# A nanobody against the acyl carrier protein of Amycolatopsis

The target is an acyl carrier protein from Amycolatopsis: MSEVTETVAEPTEVLDDRVVAGICAALESVLEAEVTDLGPETRLADAGLDSTGVLELLMQLEEALGIEFDAENLEMSHFESVGSLARFVSAEMAA

The starting nanobody, numbered sequentially along its chain: EVQLVESGGGLVQPGGSLRLSCAASGFTFSEATMHWVRQAPGKGLEWIGRIDDDGTTYYAPSLKSLVTISRDNSKNTLYLQMNSLRAEDTATYYCVRAALDDEGLIYLHWGQGTTVTVSS

Here is the predicted structure of the unmutated complex.
């Protein structure tokens, strides 16, 4: 079964499917490869992202999701995992 | 504590030149890869280029002929030289340290930015 988790009503965190899909698409663009088996705990560095790739990822996310990041709100902790990044991106989209 | 402080921004006429500086502290500057990124008002982030610890530079293809990145490790200072400035170069310019540590954690530190306005 290769289905990702969905339909789970976990009230502690709200992750938007558009945001997660945007992160996956941006990672595939930066890495120039298909990216599979991403979960909330997946570390971005383990997916193959390097330090220059982080900046490219941010720019790809802006394009994919139609948002503009505020550079002053970017913190190291947002880039620990796919889940951390998704929470940050979701908060930026709601602002 | 990492600190990156950009300076040198201001109002400049089209066709002019400007050199931005970034004073760095709180990390071993001579071992760091450093980046310049800009953000025009109401627009997204745009990567300008980077300079590695050995002095090797890389630039966005659209900006390669207009910008030069350099560093002075004795002064812990990163520079961005910009030439032939155009109205579309109006932006806030950020000095950025992006790194991975031994545990695979991503460090992303931004300066507060210096604003360049290109207007007649």
């Amino acid at each position: 079964m290769s289905e990702v988790t969905e339909t789970v009503a976990e009230p502690t965190e709200v992750l938007d499917d558009r945001v997660v899909a945007g992160i996956c698409a941006a990672l595939e663009s930066v890495l120039e490869a298909e990216v599979t088996d991403l979960g909330p705990e997946t570390r971005l560095a383990d997916a193959g992202l390097d330090s220059t790739g982080v900046l490219e990822l941010l720019m790809q996310l802006e394009e994919a999701l139609g948002i503009e990041f505020d550079a002053e709100n970017l913190e190291m902790s947002h880039f620990e995992s796919v889940g951390s990044l998704a929470r940050f991106v979701s908060a930026e989209m709601a602002a | 504590e990492v600190q990156l402080v950009e300076s040198g921004g201001g109002l400049v006429q089209p066709g002019g030149s400007l050199r931005l500086s970034c004073a760095a502290s709180g990390f071993t500057f001579s071992e760091a890869t450093m980046h310049w990124v800009r953000q025009a008002p109401g627009k997204g982030l745009e990567w300008i280029g980077r300079i590695d610890d050995d002095g090797t530079t890389y630039y966005a293809p659209s900006l390669k002929s207009l910008v030069t990145i350099s560093r002075d490790n004795s002064k812990n200072t990163l520079y961005l030289q910009m030439n032939s400035l155009r109205a579309e170069d109006t932006a806030t310019y950020y000095c950025v340290r992006a790194a991975l540590d031994d545990e695979g954690l991503i460090y992303l530190h931004w300066g507060q930015g210096t604003t360049v306005t290109v207007s007649s």

All structures and binding changes described here are predictions of a computational model, and none has been observed experimentally.

## CDR3 and CDR2 against the target's helices

Step 1 makes two substitutions in CDR3 of the starting design, A98H and L108W. The binder's A98 rests against target S51, and its L108 against target L74 and F79. Computed binding goes down sharply, and the starting design remains the parent. The variant cannot be placed reliably on the target. Both new side chains are bulkier, so crowding is plausible, but neither can be blamed individually.

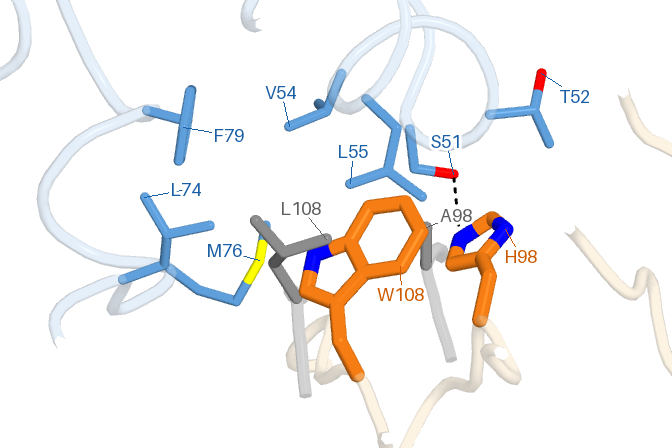
A98H and L108W near target S51, L74 and F79, with old side chains in gray, new ones in orange and target residues in blue. Throughout, dashed lines are the polar contacts of just the one model drawn; the discussion ignores those that don't recur across predictions.

Step 2, R50T, replaces a CDR2 arginine that hydrogen-bonds to target T52. Computed binding is essentially unchanged, and the parent keeps R50. The shorter threonine makes no lasting contact with the target, which suggests that the hydrogen bond adds little overall.

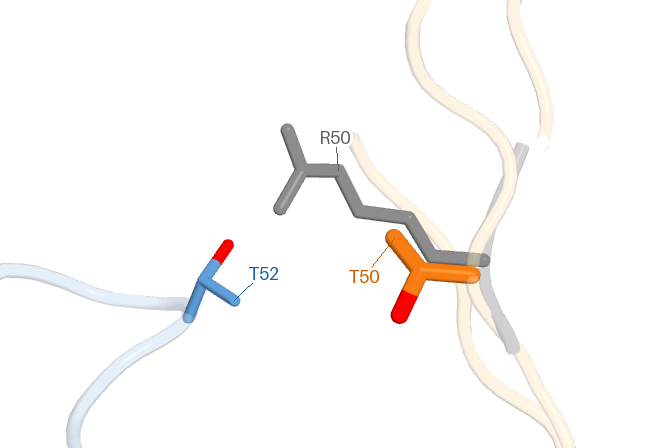
R50T beside target T52.

## CDR3 and the target loop from R43 to D50

Step 3 combines G104E and I106L. The binder's G104 only grazes target R43 and A45, while its I106 lies against target V54 and F79. The variant performs about as well as the parent in silico and is not carried forward. E104 forms a salt bridge with target R43 but also approaches the negatively charged D46. L106 touches target L49 and V54 and makes a backbone hydrogen bond with F79. The substitutions may each be neutral here, or their effects may cancel.

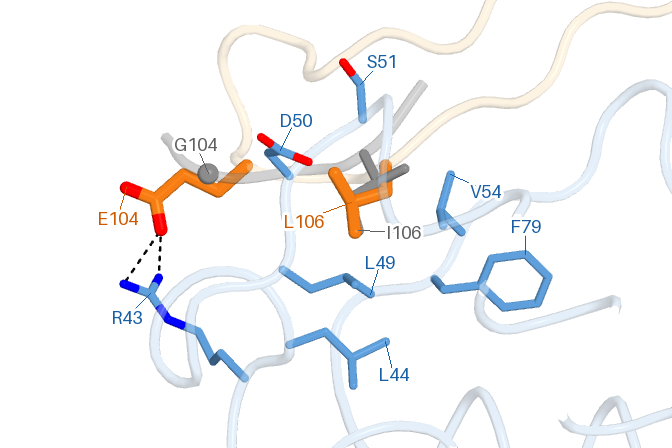
G104E and I106L with target R43, L49, V54 and F79.

Step 4 introduces L100Q, where the leucine touches target A45 and D50. The substitution is predicted to improve binding, and the variant becomes the parent. Glutamine keeps the D50 contact and hydrogen-bonds to the backbone of target L49. Meanwhile binder I106 exchanges target F79 for L49 and D50. An amide may suit this partly polar stretch better than leucine does, although the new bond cannot be separated from the repacking around it.

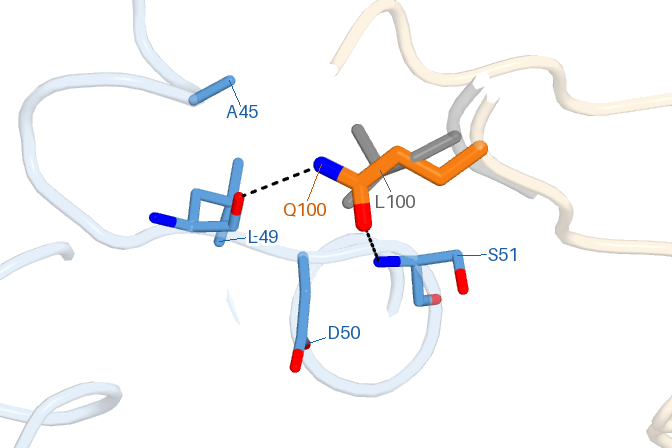
L100Q next to target A45, L49 and D50.

Step 5 makes A98V, Q100I and L105I together. In the parent, A98 touches target S51, Q100 engages target L49 and D50, and L105 leans on target E80. Computed binding goes up, and all three substitutions are carried forward. V98 reaches target V54 and L55 as well as S51, to which its backbone hydrogen-bonds. Binder H35 also gains a hydrogen bond to S51. I100 keeps the D50 contact without glutamine's hydrogen bond, and I105 only brushes the target. Valine filling space against the helix is a plausible source of the gain, but its share is not isolated.

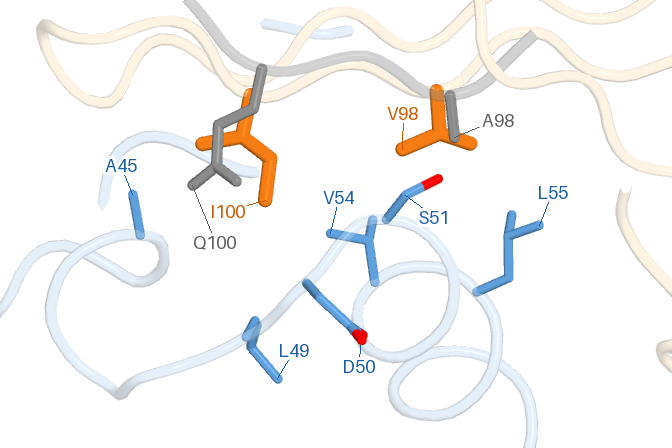
A98V and Q100I along target D50, S51, V54 and L55.

## The hydrophobic patch and the charged edge

Step 6 is L108F, at a leucine that in this parent contacts only target F79. The variant outperforms the parent in silico and replaces it. The phenylalanine ring lies among target L55, L58, L74, M76 and F79, and the binder's framework residue L45 gains contact with target F69. The larger, flat side chain probably fills a hydrophobic patch that leucine only partly covers.

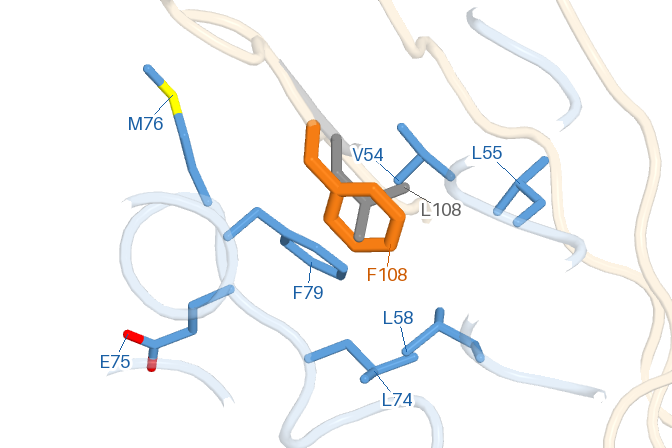
L108F among target L55, L58, L74, M76 and F79.

Step 7 pairs E103Q with G104E. Both old residues hydrogen-bond through their backbones to target R43. The pair is predicted to improve binding and passes into the parent. Q103 is left with only marginal contact, whereas E104 keeps its backbone bond and adds a salt bridge to R43, despite the nearby target D46. Moving the negative charge along by one residue seems to position it better for the arginine, though this step does not separate the two substitutions.

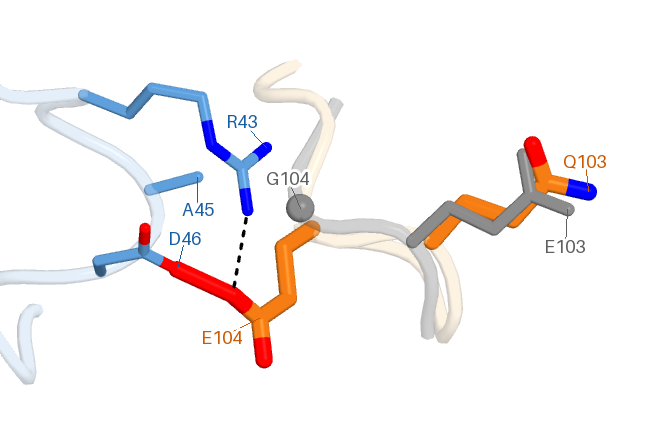
E103Q and G104E facing target R43, A45 and D46.

Step 8, F108V, replaces the ring that spans the target patch from L55 to F79. Computed binding goes down steeply, so F108 stays. Valine reaches only F79, and contacts also lapse between binder L45 and target F69 and between binder I100 and target L49. Hydrophobic character alone appears insufficient when the side chain is too short to cover the patch.

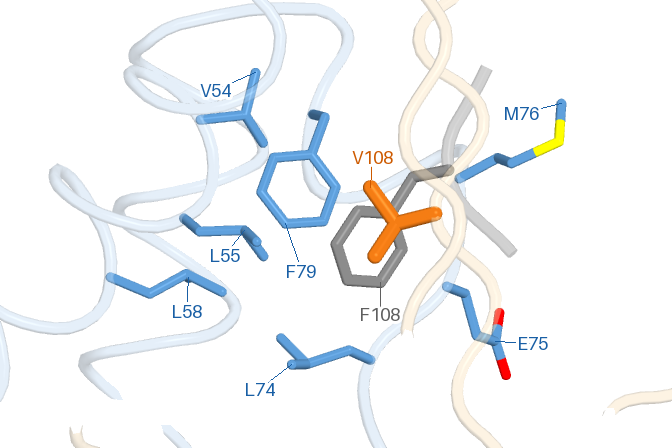
F108V with target L55, L58, L74, M76 and F79.

Step 9 tests I100Y, where the parent's isoleucine sits against target L49 and D50. The variant underperforms in silico by a wide margin and is set aside. Tyrosine touches target A45 and hydrogen-bonds to the L49 backbone, as glutamine does, so that bond alone is no guarantee of a gain. Binder I106 loses target A45, and binder F108 trades target M76 for V54. The bulky ring may force the binder to sit differently.

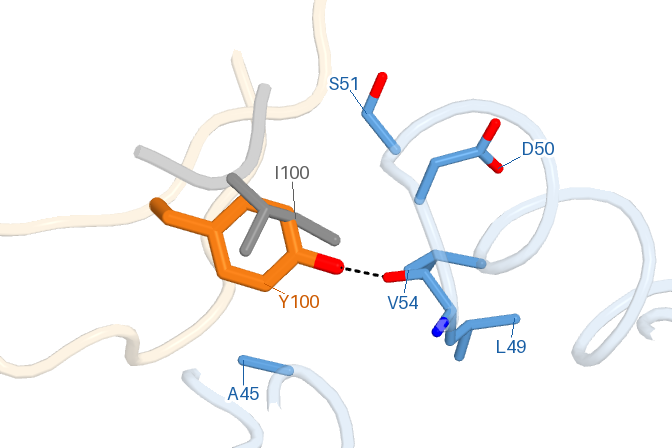
I100Y near target A45, L49 and D50, with the old binder laid onto the new pose.

Step 10 makes the reversion E104G, removing the side chain that pairs with target R43 near D46. This is predicted to impair binding, and the parent retains E104. Glycine preserves the backbone hydrogen bond to R43 but offers no salt bridge. The comparison isolates the glutamate and suggests that its attraction to R43 outweighs any repulsion from D46.

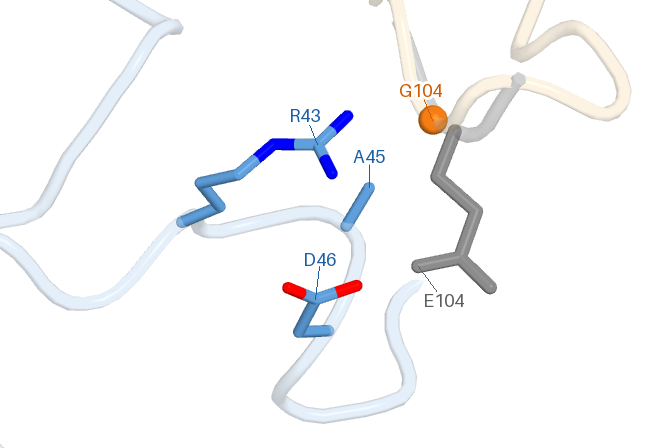
E104G beside target R43 and D46.

## CDR1 and the CDR3 contact surface

Step 11 combines T33L in CDR1 with E104D. The binder's T33 only skims target S51, while its E104 holds the salt bridge to target R43. Computed binding goes down, and neither substitution is kept. L33 remains marginal. D104 keeps the backbone bond and touches target A45, but loses the salt bridge while staying close to D46. Aspartate, one methylene shorter, may retain the repulsion without the attraction, although T33L could also contribute.

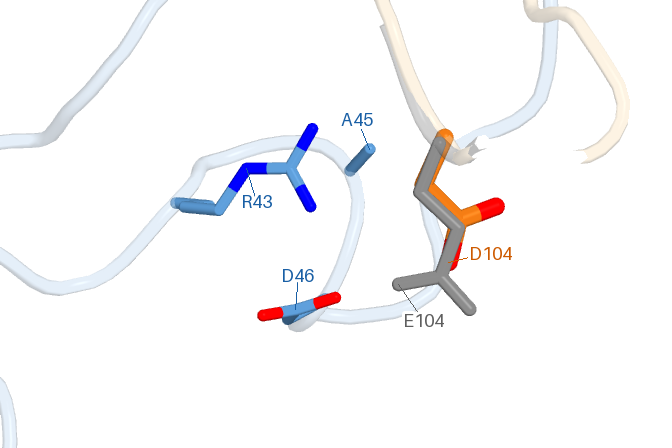
E104D with target R43, A45 and D46.

Step 12, F108L, puts leucine back where the ring contacts target L55, L58, L74, M76 and F79. In silico the variant underperforms, leaving the parent as it is. Leucine again touches only F79. The loss is milder than with valine, consistent with a patch that rewards reach across this series: phenylalanine first, then leucine, then valine.

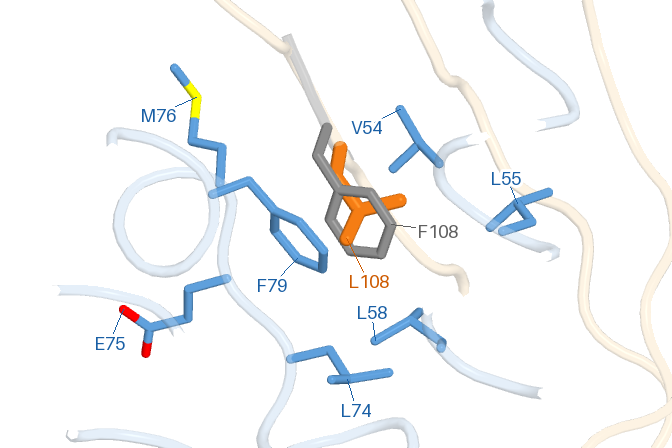
F108L amid target L55, L58, L74, M76 and F79.

Step 13 makes T33K alone, at the threonine on the fringe of target S51. The substitution is predicted to impair binding severely and is dropped. Lysine likewise makes little contact with S51, so the contacts do not explain the result. A position that hardly meets the target is not necessarily free to vary.

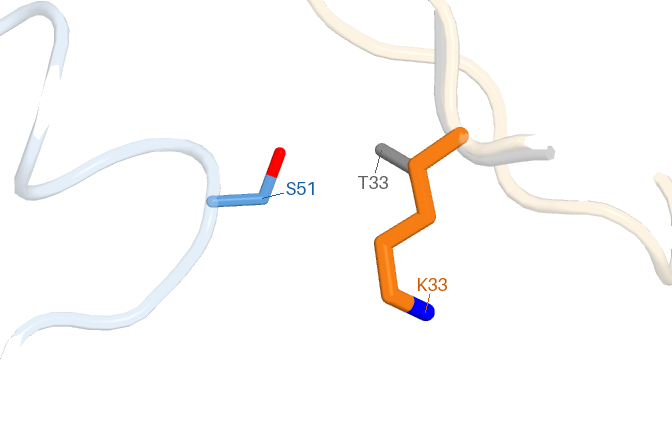
T33K near target S51.

Step 14 is I100L, exchanging the isoleucine against target L49 and D50 for its isomer. Computed binding goes down markedly, and I100 is retained. Leucine touches only D50. Binder V98 loses its backbone bond to target S51, and binder V37 and V96 lose target M59 and L55, respectively. New contacts, including a salt bridge from binder R50 to target D50, do not compensate. In this parent, isoleucine's branching close to the backbone may help seat CDR3.

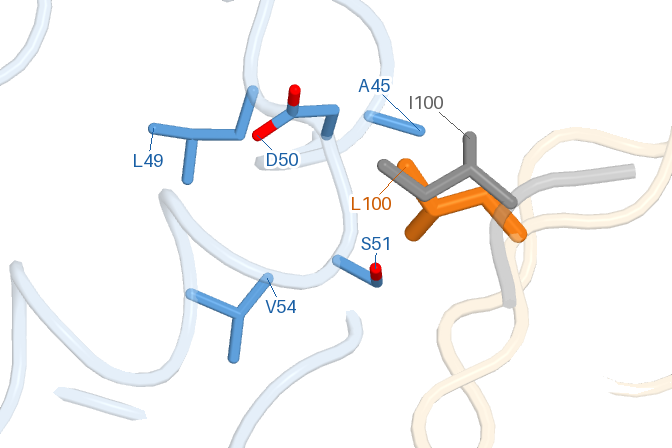
I100L alongside target L49, D50 and S51.

Step 15 joins T33E to I106L. The parent's T33 scarcely reaches target S51, whereas its I106 nestles among target L44, A45, V54 and F79. The variant greatly underperforms in silico and is not adopted. E33 gains a hydrogen bond to S51, but L106 keeps only F79. Binder V98 also loses its bond to S51, and binder F108 loses target L55. Poorer packing at 106 is a possible cause, but I106L is also part of the neutral pair in step 3, so T33E or the changed surroundings may matter.

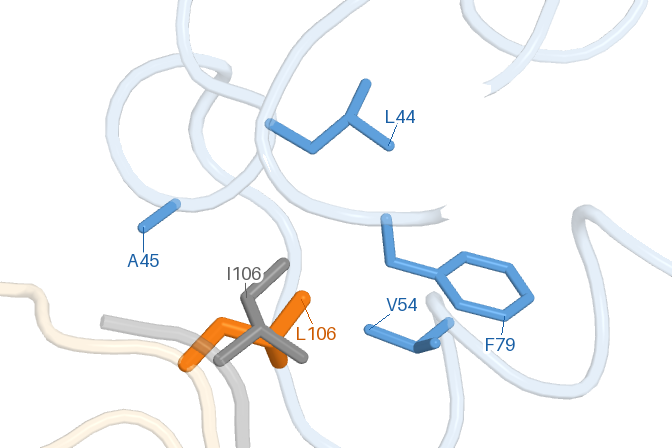
I106L among target L44, A45, V54 and F79.

## Across the target's helices and loops

Step 16 makes E104G, Y107Q and F108P. In the parent, E104 pairs with target R43, Y107 lies on target M76, and F108 covers the hydrophobic patch. Together the substitutions are predicted to impair binding strongly, and none is kept. G104 makes only glancing contact, Q107 still touches M76, and P108 reaches just M76 and F79. Losing both the salt bridge and the ring at 108 probably explains much of the drop, and proline may also distort the backbone.

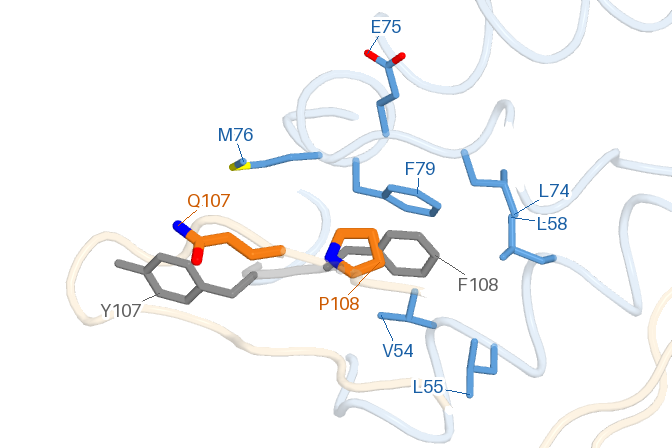
Y107Q and F108P with target L55, L74, M76 and F79.

Step 17 changes all three CDRs with H35F, R50F and I100R. The binder's H35 hydrogen-bonds to target S51 and touches T52 and L55, its R50 bonds to target T52, and its I100 meets target L49 and D50. Computed binding goes far down, and the parent stands. No dependable bound arrangement emerges, so there are no new contacts to interpret. Phenylalanine side chains cannot replace the hydrogen bonds, and arginine may fit poorly at 100, but the cause is unresolved.

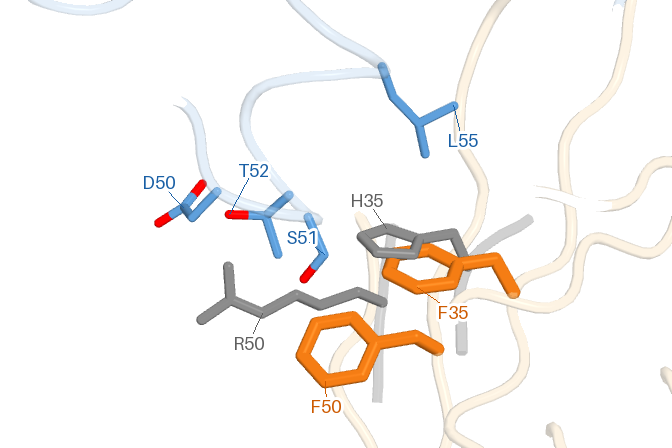
H35F and R50F near target D50, S51, T52 and L55.

Step 18 combines E104G and F108L, at the residues that engage target R43 and the hydrophobic patch. The variant underperforms the parent in silico and is discarded. G104 keeps only the backbone bond to R43, and L108 only the contact with target F79. Binder L45 and V96 also lose target F69 and L55, respectively. The result agrees with the single reversions and probably reflects the same lost charge pairing and packing.

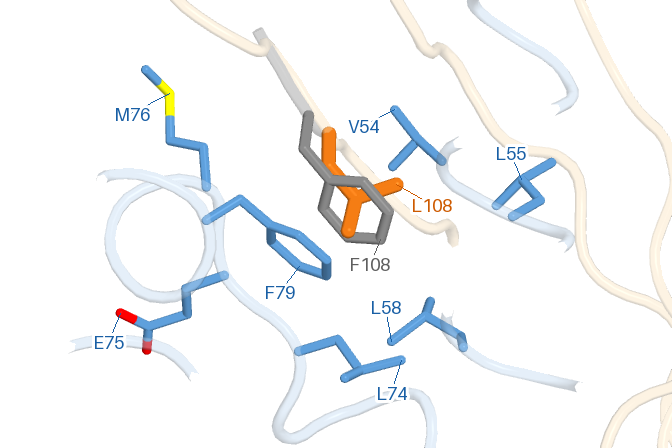
F108L facing target L55, L58, L74, M76 and F79.

## The interface as a whole

The best design of the series is the parent established in step 7: EVQLVESGGGLVQPGGSLRLSCAASGFTFSEATMHWVRQAPGKGLEWIGRIDDDGTTYYAPSLKSLVTISRDNSKNTLYLQMNSLRAEDTATYYCVRVAIDDQEIIYFHWGQGTTVTVSS

It differs from the starting design by A98V, L100I, E103Q, G104E, L105I and L108F, all in CDR3. It far outperforms that design in silico, and its interface is predicted with confidence.

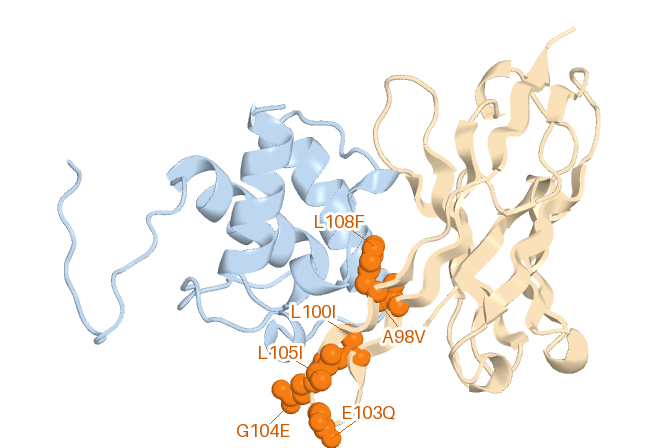
The final complex, with the target in pale blue, the binder in pale orange and side chains that differ from the start as orange spheres.

Against this target, the predictions favor a closely fitted hydrophobic center with a charge pair at its edge. Binder position 108 does best with phenylalanine, spanning target L55, L58, L74, M76 and F79. Position 104 favors glutamate, which is long enough to pair with target R43, and position 100 favors isoleucine over leucine or tyrosine beside target L49 and D50. Binder V98 and I106 add compact, branched side chains around target V54, though neither is tested alone.

The modelled interface also uses binder H35, hydrogen-bonded to target S51, and much of the framework. Binder V37, L45 and W47 gather around target M59, binder Q39 bonds to the backbone of target F69, and binder W110 covers target A71 and L74. These framework residues are never varied, so their individual worth is unknown.

The predictions disfavor smaller side chains at 108, removal of the glutamate at 104, lysine at 33, and histidine at 98 combined with tryptophan at 108. They also disfavor variants that gain a hydrogen bond or salt bridge while giving up established packing.